# Seventeen trials on the charged face of an immunity protein

The surface this binder covers is a patch of neighboring strands and loops. Lysines and an arginine sit close to glutamates and aspartates, with tyrosines and a methionine among them. A binder here has to match charges residue by residue and also find something greasy to rest on.

The target is Immunity protein 22 from Lachnospiraceae, and the sequence shown may be only one domain of it. The binder is an antibody Fv, a heavy-chain and a light-chain variable domain. No binding was measured for anything below: every structure and every effect is a computer prediction.

Target sequence: MADKNGTRISYVEEDYLSLWLCKTESEEVLYQYVEKDYKVDDCEEIKFQLGRDFNIYWYDEDFFEASFSDSLKGWDLLEGHSYIENLLPILKEKYQDVINDTYNGVIIFYNFKYDGNVMEIKNDKYGYFRFIGSFEYQY

Starting design: VH: EVQLVQSGAEVKKPGSSVKVSCKASGYTFTSSFINWVRQAPGQGLEWMGEILASFGIEFYAQKFQGRVTITADKSTSTAYMELSSLRSEDTAVYYCARDPGGYVVLQGLDYWGQGTTVTVSS VL: DIQMTQSPSSLSASVGDRVTITCRISENVYNYFAWYQQKPGKAPKLLIYAADNLEDGVPSRFSGSGSGTDFTLTISSLQPEDFATYYCQHHLHSILTFGQGTKLEIK

Structure prediction before any mutation:
């Protein structure tokens, strides 16, 4: 474990969720981007591509949701995700110009408050990924 | 050397459509966004939209939503912008410009086409 | 609905002057921000990216500063070839907005 200058940034934060929207070629590509690859033997290496792009070292796989749809768009894309449904009225009030029909995928890390400086990624292998915000929620 | 070469000037009547091409060379076309920016005579720059050619991911300025269509042909490394229902206010120079993409999303529009003059008059 | 205000809209200055152009944005855009130069009849040219990084081939007399909501372009000693129109631009979340421009004229 490194000292404070080598300490990995942790975004673990109870009662927050962090929301990404994305556009990817397929559900398989979306999950390849976010899921950890445990075949990476180096414990110091980031094990998932979203983490490499956003500089995120870890997330709790037990508190993670993602979805992809060829047909659902806009706010309908967010329906059915745990706890984010309780936030939908607030999101619709505050983010109505941000959530649009461009996206086909959702990624949510629960108990997680991302506040890094990378806000969006244009990745030619995986697609486009946009950090929307971190929101307080009731677990 | 990165180059963006646009199609030639157009004269159009109100109510018609125009389609401008932007042929890219000197880099991997599918790894970047192509942006469209216009400039009316004596006016500032106005962003219209962009496309990531690898996945056909498109973003449009709200003002142009429903009137503009941006497409890309990977086999010819060419992006297209089509603006419909033309009016005299659409008279402008139309530019394509590259955003290099990837983690370099912070670089802005680093290469520009020469511009295409579109004149809308009766 | 991001509002963007570039100041001033025009400026007269002499060769050798220090020139400052500002851009204010209604929301935090972090460093997703750039400056462009445009001469008459030409396409715009990228000067500064990521708020304060000089694009290759741009003279060191140009500098960018700021972050978040307030950004500044500075020309430390104006040269004859710097008379042009300057635009600020944010590009956060793949929505790009240009400032209205600053026309820099010889005095």
């Amino acid at each position: 474990m490194a000292d404070k200058n080598g300490t990995r940034i942790s975004y673990v934060e109870e009662d927050y969720l962090s929301l990404w929207l994305c556009k990817t070629e397929s559900e398989e590509v979306l999950y390849q981007y976010v899921e950890k690859d445990y075949k990476v033997d180096d414990c110091e290496e980031i094990k998932f591509q979203l983490g490499r792009d956003f500089n995120i070292y870890w997330y709790d796989e037990d508190f993670f949701e993602a979805s992809f749809s060829d047909s659902l768009k806009g706010w309908d894309l967010l329906e059915g995700h745990s706890y984010i449904e309780n936030l939908l009225p607030i999101l619709k009030e505050k983010y109505q110009d941000v959530i649009n029909d461009t996206y086909n995928g959702v990624i949510i890390f629960y108990n997680f408050k991302y506040d890094g400086n990378v806000m969006e990624i244009k990745n030619d292998k995986y697609g486009y990924f946009r950090f929307i915000g971190s929101f307080e929620y009731q677990y | 050397e990165v180059q963006l070469v646009q199609s030639g000037a157009e004269v159009k009547k109100p109510g018609s459509s125009v389609k401008v091409s932007c042929k890219a060379s000197g880099y991997t076309f599918t790894s970047s966004f192509i942006n469209w920016v216009r400039q009316a005579p004596g006016q500032g720059l106005e962003w219209m939209g962009e496309i990531l050619a690898s996945f056909g991911i498109e973003f449009y300025a709200q003002k142009f939503q429903g009137r503009v269509t941006i497409t890309a042909d990977k086999s010819t490394s060419t992006a297209y912008m089509e603006l419909s229902s033309l009016r005299s206010e659409d008279t402008a120079v139309y530019y394509c410009a590259r955003d290099p993409g990837g983690y370099v999303v912070l670089q802005g529009l680093d290469y520009w086409g020469q511009g295409t003059t579109v004149t809308v008059s009766s | 609905d991001i509002q963007m205000t570039q100041s001033p809209s025009s400026l007269s200055a002499s060769v050798g002057d220090r020139v400052t152009i500002t851009c204010r944005i209604s929301e935090n855009v972090y460093n997703y921000f750039a400056w462009y130069q445009q001469k008459p009849g030409k396409a715009p040219k990228l000067l500064i990216y990521a708020a304060d990084n000089l694009e290759d081939g741009v003279p060191s007399r140009f500098s960018g500063s700021g972050s978040g909501t307030d950004f500044t372009l500075t020309i430390s000693s104006l040269q004859p070839e710097d008379f042009a129109t300057y635009y600020c631009q944010h590009h956060l979340h793949s929505i790009l907005t240009f400032g209205q421009g600053t026309k820099l004229e010889i005095k």

Residues are numbered sequentially along each chain shown, not by an antibody scheme. In the starting model, target Lys122 is held by salt bridges from heavy-chain Glu50 and Asp99. Heavy-chain Phe55, Ile57 and Phe59 cover the target from Lys23 to Tyr128. Light-chain Tyr30 and Tyr32 lie on target Met119, while light-chain His93 and Ser94 reach Glu120, Tyr128 and Arg130. Each trial below is compared with the parent, the best design so far.

## 1. Heavy chain: threonine 30 to alanine, phenylalanine 33 to leucine

Thr30 only grazes target Asp124, while Phe33 rests on target Lys122. Does the double variant bind more strongly or more weakly than the parent? Neither: it is predicted to be about on par, and the parent stays. Ala30 still grazes Asp124 and Leu33 still covers Lys122, probably because leucine is greasy enough to stand in for phenylalanine.

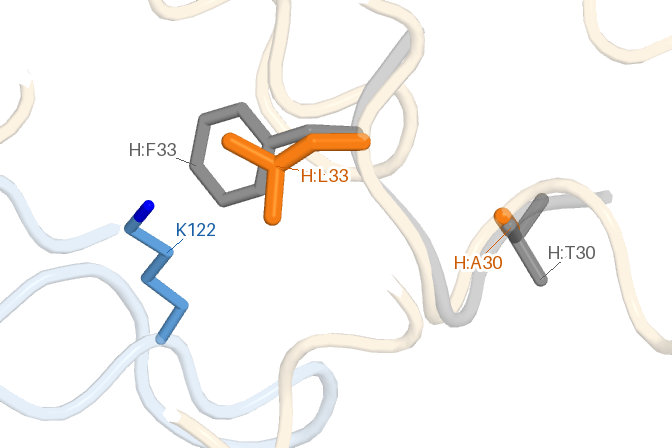
Heavy-chain phenylalanine 33 to leucine and threonine 30 to alanine near target Lys122, with old side chains gray, new ones orange and the target blue. The close-ups each come from a single predicted structure, whose polar contacts are dashed; the description keeps to bonds found in a majority of the models.

## 2. Heavy chain: glutamate 58 to aspartate; light chain: serine 94 to valine

Glu58 has only a passing contact with target Thr102. Ser94 hydrogen-bonds to target Glu120 and Tyr128 and rests on Tyr128. What change in affinity is expected? None to speak of, by prediction, so neither edit is carried forward. Asp58 gains a salt bridge with target Lys23, while Val94 keeps Tyr128 but loses the hydrogen bonds. The gain and the loss may cancel.

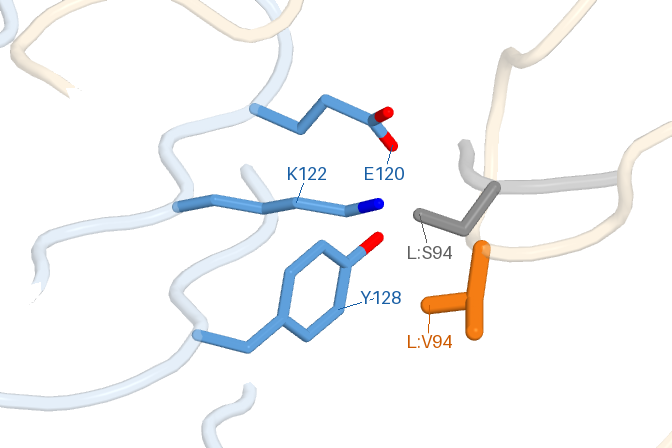
Light-chain serine 94 to valine, with target Glu120, Lys122 and Tyr128.

## 3. Heavy chain: phenylalanine 33 to tyrosine; light chain: tyrosine 32 to serine

Phe33 covers target Lys122. Light-chain Tyr32 lies on Met119 and Glu120, and its side chain hydrogen-bonds to the backbone of Met119. Is the pair likely to gain or lose affinity? It is predicted to lose some, and the parent stays. The model no longer places either new residue reliably. Serine's lack of an aromatic ring to lay on Met119 may contribute, but the two edits can't be separated.

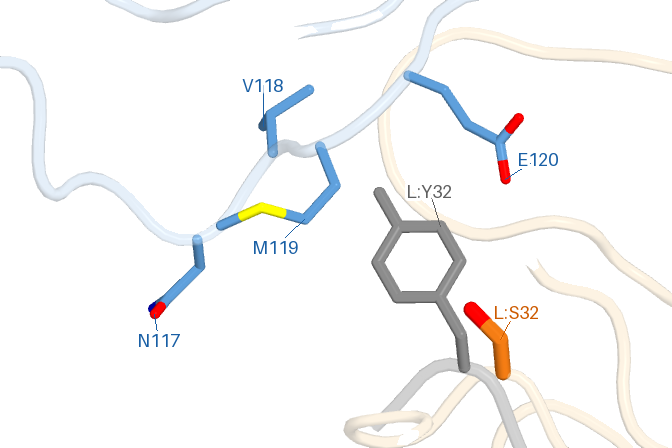
Light-chain tyrosine 32 to serine, near target Asn117, Val118, Met119 and Glu120.

## 4. Heavy chain: serine 31 to glutamine; light chain: tyrosine 32 to lysine

Ser31 sits against target Asp124, and Tyr32 again holds Met119. Which ranks higher, this variant or the parent? The parent is predicted to bind more strongly, and it is kept. Neither replacement has a dependable position in the model. Lysine, like serine, lacks the ring that tyrosine offers Met119, though Gln31 could share the blame.

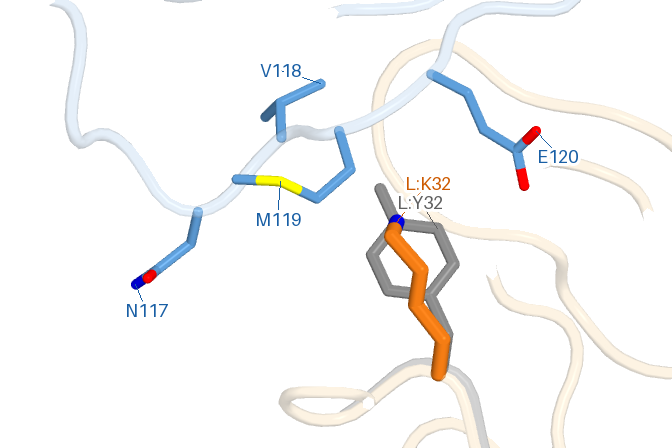
Light-chain tyrosine 32 to lysine, laid onto the earlier design's pose, near target Asn117, Val118, Met119 and Glu120.

## 5. Light chain: histidine 93 to aspartate

His93 rests on target Arg130 and hydrogen-bonds to it, and its backbone bonds to Glu120. Will aspartate let the binder engage the target more strongly? Yes, according to the prediction, and Asp93 joins the parent. It forms a salt bridge with Arg130 and keeps the backbone bond to Glu120. The likely reason is opposite charge, which seems to outweigh having acidic Glu120 nearby.

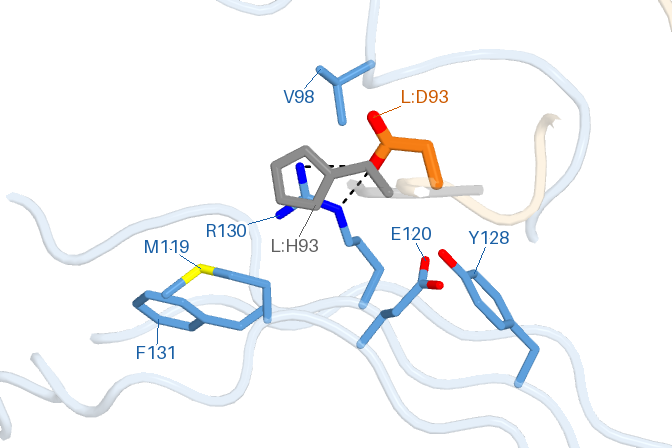
Light-chain histidine 93 to aspartate, with target Glu120, Tyr128 and Arg130 among the residues drawn.

## 6. Heavy chain: serine 32 to tyrosine

Ser32 has no steady contact with the target. Does tyrosine reinforce the interaction? No, it is predicted to be undermined, and the parent is unchanged. Tyr32 finds no steady contact either. Neighboring Ser31 even gains a hydrogen bond to target Asp124, so the contacts don't explain the loss.

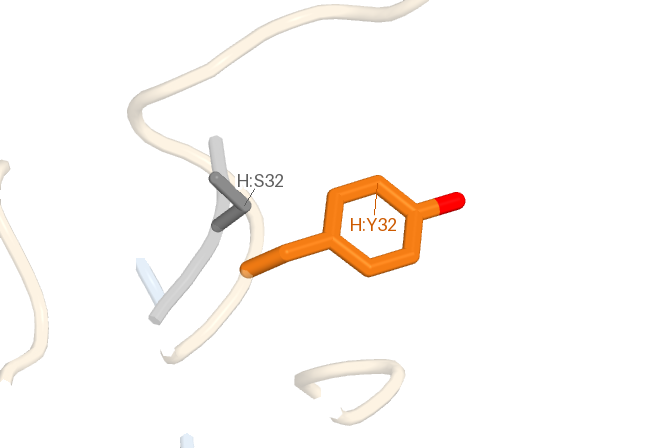
Heavy-chain serine 32 to tyrosine, with no target residue close enough to be drawn.

## 7. Heavy chain: isoleucine 57 to valine, glycine 101 to aspartate

Ile57 now rests on target Lys23 and Thr24, and Gly101 brushes Lys122. Is the variant a stronger or weaker binder than the parent? Far weaker, by prediction, so both edits are dropped. The model can't settle either residue against the target. With no contacts to compare, the cause stays open, as does which edit matters more.

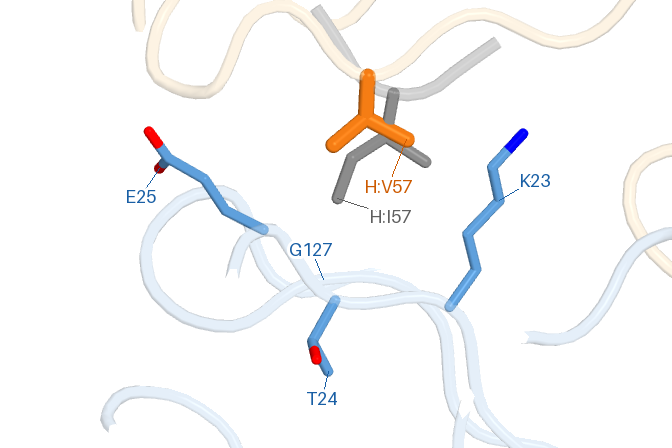
Heavy-chain isoleucine 57 to valine, near target Lys23, Thr24, Glu25 and Gly127.

## 8. Heavy chain: glycine 101 to glutamate; light chain: leucine 92 to histidine

Gly101 brushes target Lys122, and Leu92 rests on Glu120 and Arg130. What is the expected affinity change? An increase, so both edits are carried forward. The new residues themselves do little: Glu101 has no steady contact and His92 only skims Glu120 and Arg130. Around them, light-chain His91 gains a hydrogen bond to Glu120 and Asp93 gains one to Tyr103. Those added polar contacts may account for the predicted gain.

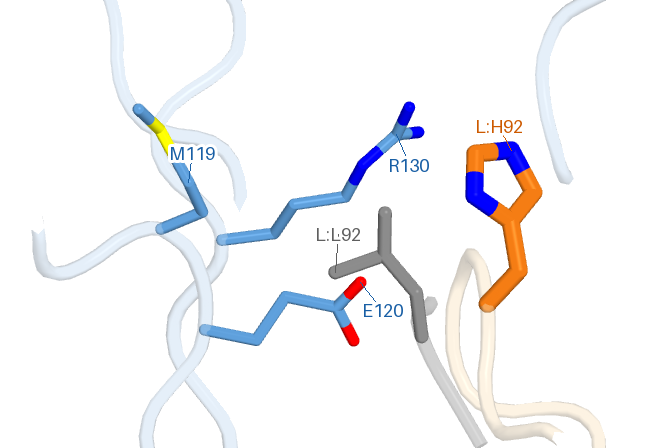
Light-chain leucine 92 to histidine, with target Met119, Glu120 and Arg130.

## 9. Heavy chain: isoleucine 57 to proline, valine 104 to isoleucine

Ile57 rests on target Lys23 and Thr24, while Val104 pairs backbone to backbone with Lys122. Is affinity likely to rise or fall? It is predicted to fall a long way, and the parent stays. Pro57 keeps Lys23 but not Thr24, Ile104 loses its backbone pairing, and Glu58 loses a backbone hydrogen bond to Lys23. Proline's rigid backbone may be part of the trouble.

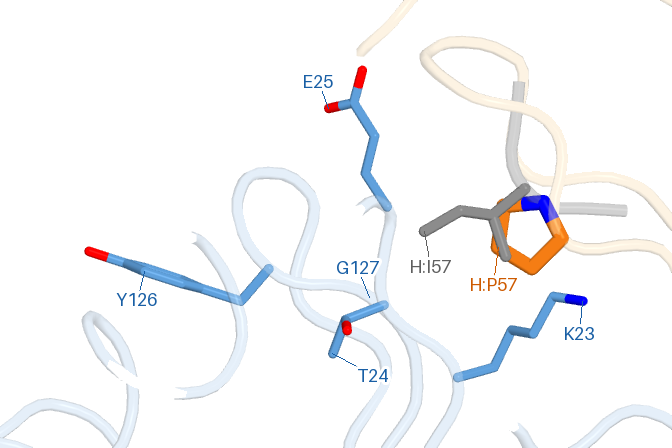
Heavy-chain isoleucine 57 to proline, near target Lys23, Thr24, Glu25, Tyr126 and Gly127.

## 10. Heavy chain: serine 54 to methionine; light chain: serine 94 to aspartate

The Ser54 side chain hydrogen-bonds to the backbone of target Asp124. Ser94 bonds to Asn100 and, through its backbone, to Tyr128. Which binds more strongly, variant or parent? The parent, by a wide predicted margin, so neither edit is kept. Neither new residue is placed with any certainty. Methionine's side chain can't readily replace serine's hydrogen bond, but Asp94 may be equally at fault.

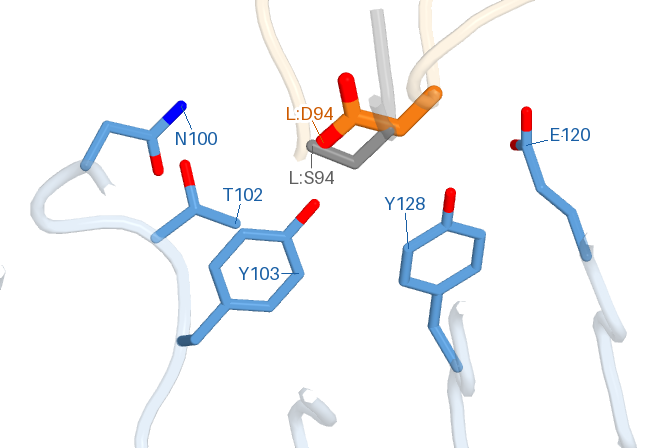
Light-chain serine 94 to aspartate, near target Asn100, Thr102, Tyr103, Glu120 and Tyr128.

## 11. Heavy chain: leucine 52 to histidine; light chain: leucine 96 to threonine

Leu52 rests on target Asp124, and Leu96 skims Lys122. Will these edits let the binder engage more strongly? No, far less strongly, the model predicts, and the parent holds. The whole pose shifts: His52 merely skims Lys122, Thr96 has no steady contact, and Phe55 leaves Glu25 and Lys125. Swapping a greasy side chain for a polar one at 52 may be costly, though Thr96 came with it.

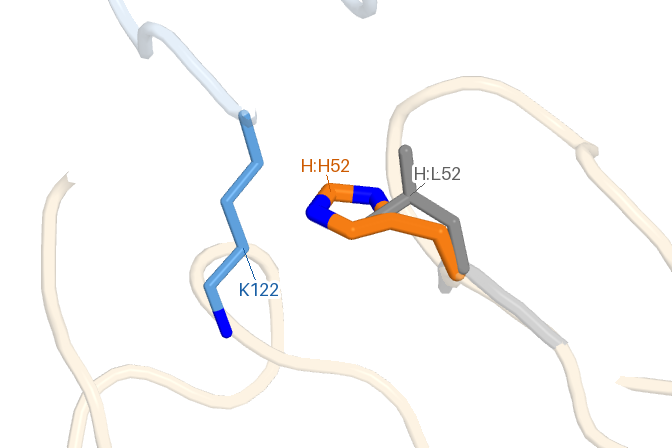
Heavy-chain leucine 52 to histidine near target Lys122, with the old binder laid onto the new pose.

## 12. Heavy chain: serine 32 to tyrosine, on the newer parent

Ser32 still has no steady contact with the target. Does tyrosine strengthen the interaction in this background? No, it is likely to be badly undermined, and serine stays. This time the model can't place Tyr32 with confidence. The added bulk may disturb the loop, but no contact shows it.

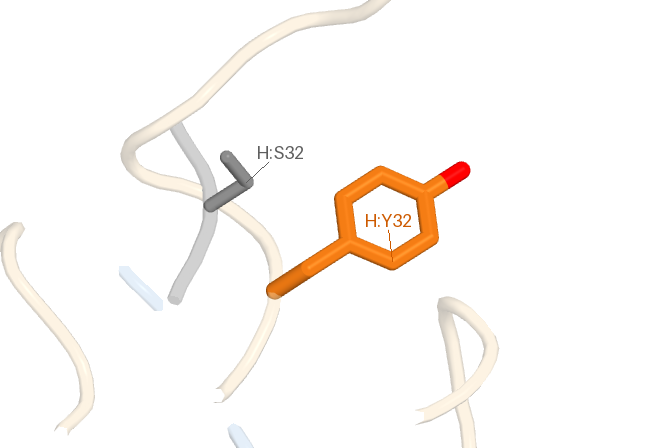
Heavy-chain serine 32 to tyrosine on the newer parent, with no target residue close enough to be drawn.

## 13. Heavy chain: leucine 52 to isoleucine; light chain: isoleucine 95 to phenylalanine

Leu52 rests on target Asp124, and Ile95 just reaches Asn100. Is this a stronger or weaker binder than the parent? Neither; the two are predicted to be about equal, and the parent stays. Ile52 keeps Asp124 and adds Gly127, while Phe95 settles on Asn100. Isoleucine is close to leucine in size and greasiness, which probably explains why so little changes.

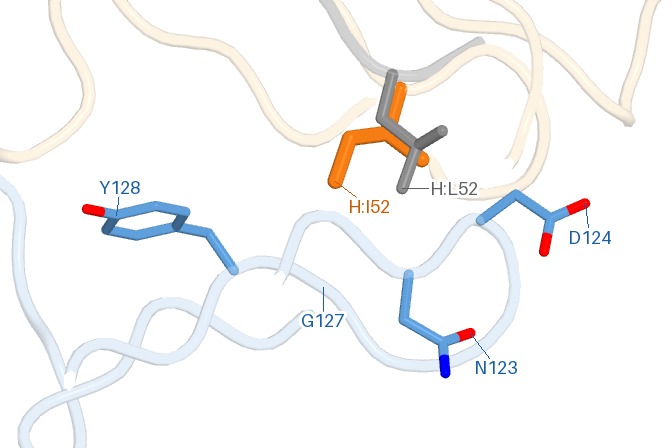
Heavy-chain leucine 52 to isoleucine, near target Asn123, Asp124, Gly127 and Tyr128.

## 14. Heavy chain: leucine 52 to serine; light chain: aspartate 93 to phenylalanine

Leu52 covers target Asp124. Asp93 holds Arg130 by a salt bridge and hydrogen-bonds to Tyr103. What affinity change is expected? A large decrease, so both edits are rejected. Neither new residue has a trustworthy position. Phenylalanine has no charge to offer Arg130, a plausible cause, but Ser52 may add to the damage.

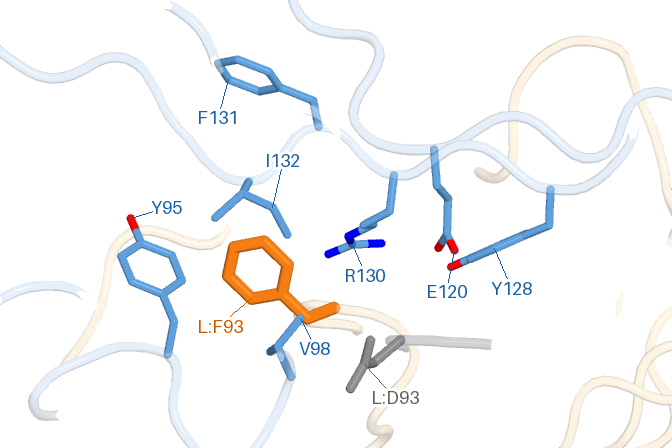
Light-chain aspartate 93 to phenylalanine, with target Val98, Glu120, Tyr128 and Arg130 among the residues drawn.

## 15. Light chain: histidine 91 to tryptophan, serine 94 to valine

His91 hydrogen-bonds to target Glu120 and rests on Lys122 and Tyr128. Ser94 bonds to Asn100 and touches Tyr128. Is the variant likely to gain or lose affinity? It is predicted to lose some, leaving the parent in place. Trp91 and Val94 still cover the surface, and Val94 keeps its backbone bond to Tyr128. The hydrogen bonds to Glu120 and Asn100 are gone, which may be the cost.

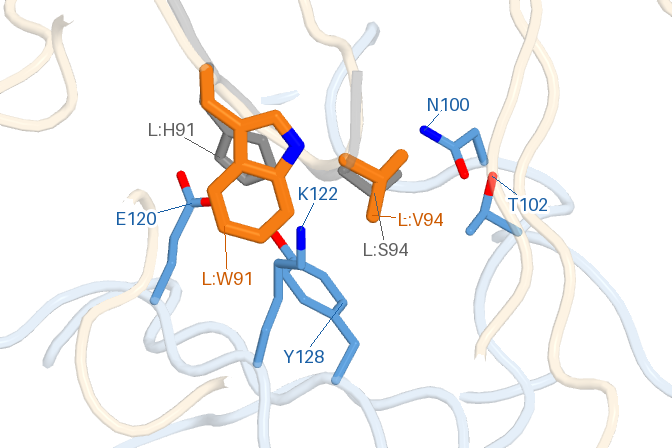
Light-chain serine 94 to valine and histidine 91 to tryptophan, near target Asn100, Thr102, Glu120, Lys122 and Tyr128.

## 16. Heavy chain: glycine 102 to serine

Gly102 has slight contact with target Lys122 and Asp124. How does serine rank against it? The parent is predicted to bind more strongly, so glycine stays. Ser102 still touches Lys122 lightly but loses Asp124. That is too small a change to explain the result.

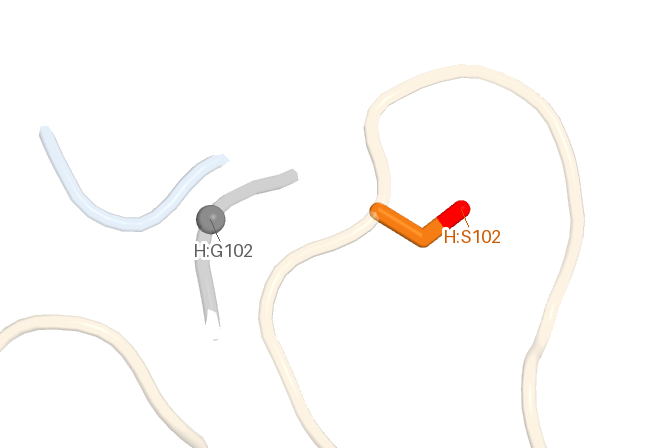
Heavy-chain glycine 102 to serine, with the old binder laid onto the new pose and no target residue close enough to be drawn.

## 17. Heavy chain: isoleucine 57 to valine, glycine 102 to glutamate

Ile57 rests on target Lys23 and Thr24, and Gly102 lightly touches Lys122 and Asp124. Will this pair let the binder engage more strongly? Yes, by prediction, and both edits are carried forward. The pose shifts. Val57 covers Lys23 and Tyr128, Glu102 and Ser31 make backbone hydrogen bonds to Lys122, and Phe33 reaches Tyr128. Glu50 loses its salt bridge with Lys122, and Ser54 its bond to Asp124. Glutamate's negative charge near Lys122 may help, but the edits were not tested apart.

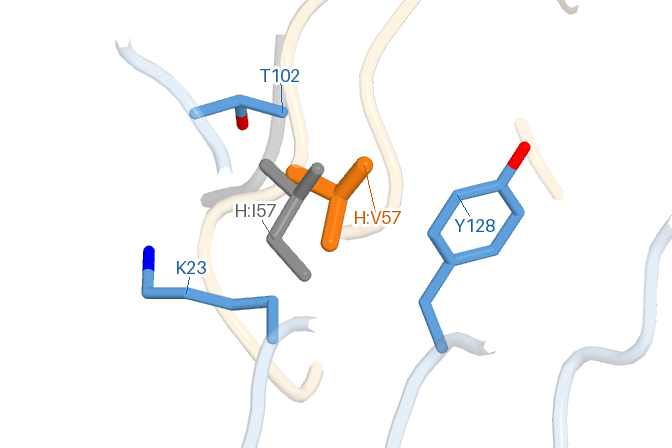
Heavy-chain isoleucine 57 to valine, near target Lys23, Thr102 and Tyr128, with the old binder laid onto the new pose.

## The final design

The best design carries heavy-chain Val57, Glu101 and Glu102 and light-chain His92 and Asp93. It is predicted to bind far more strongly than the start.

Final design: VH: EVQLVQSGAEVKKPGSSVKVSCKASGYTFTSSFINWVRQAPGQGLEWMGEILASFGVEFYAQKFQGRVTITADKSTSTAYMELSSLRSEDTAVYYCARDPEEYVVLQGLDYWGQGTTVTVSS VL: DIQMTQSPSSLSASVGDRVTITCRISENVYNYFAWYQQKPGKAPKLLIYAADNLEDGVPSRFSGSGSGTDFTLTISSLQPEDFATYYCQHHHDSILTFGQGTKLEIK

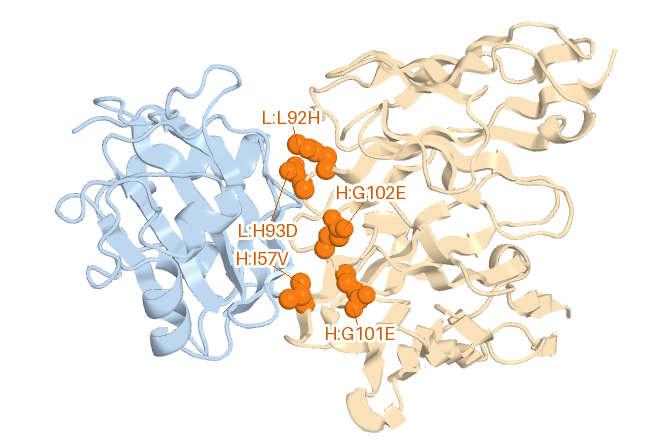
The whole final complex, with the target pale blue, the binder pale orange, and the side chains that differ from the start shown as orange spheres.

## What this target wants from a binder

The clearest lesson is at light-chain 93, where the predictions favor an acid facing target Arg130. Aspartate helped there as a single edit, and replacing it with phenylalanine, alongside another edit, went with a large loss. Target Lys122 is the other anchor: heavy-chain Asp99 holds it by a salt bridge in both the first and last models, with backbone hydrogen bonds around it.

Greasy side chains suit heavy-chain 33, 52, 55, 57 and 59. At 52, leucine and isoleucine look interchangeable, while histidine and serine each came with large losses in paired trials. At 57, valine did well in one pairing and badly in another, so its partner or the background matters; proline is best avoided. On the light chain, the predictions favor keeping Tyr32 on Met119, and His91 and Ser94 as polar partners for Glu120, though valine at 94 was tolerated once.

Heavy-chain 32 should stay small: tyrosine alone hurt it on two parents. At 102, serine alone looked worse than glycine, while glutamate did well only alongside Val57, so its own share remains uncertain.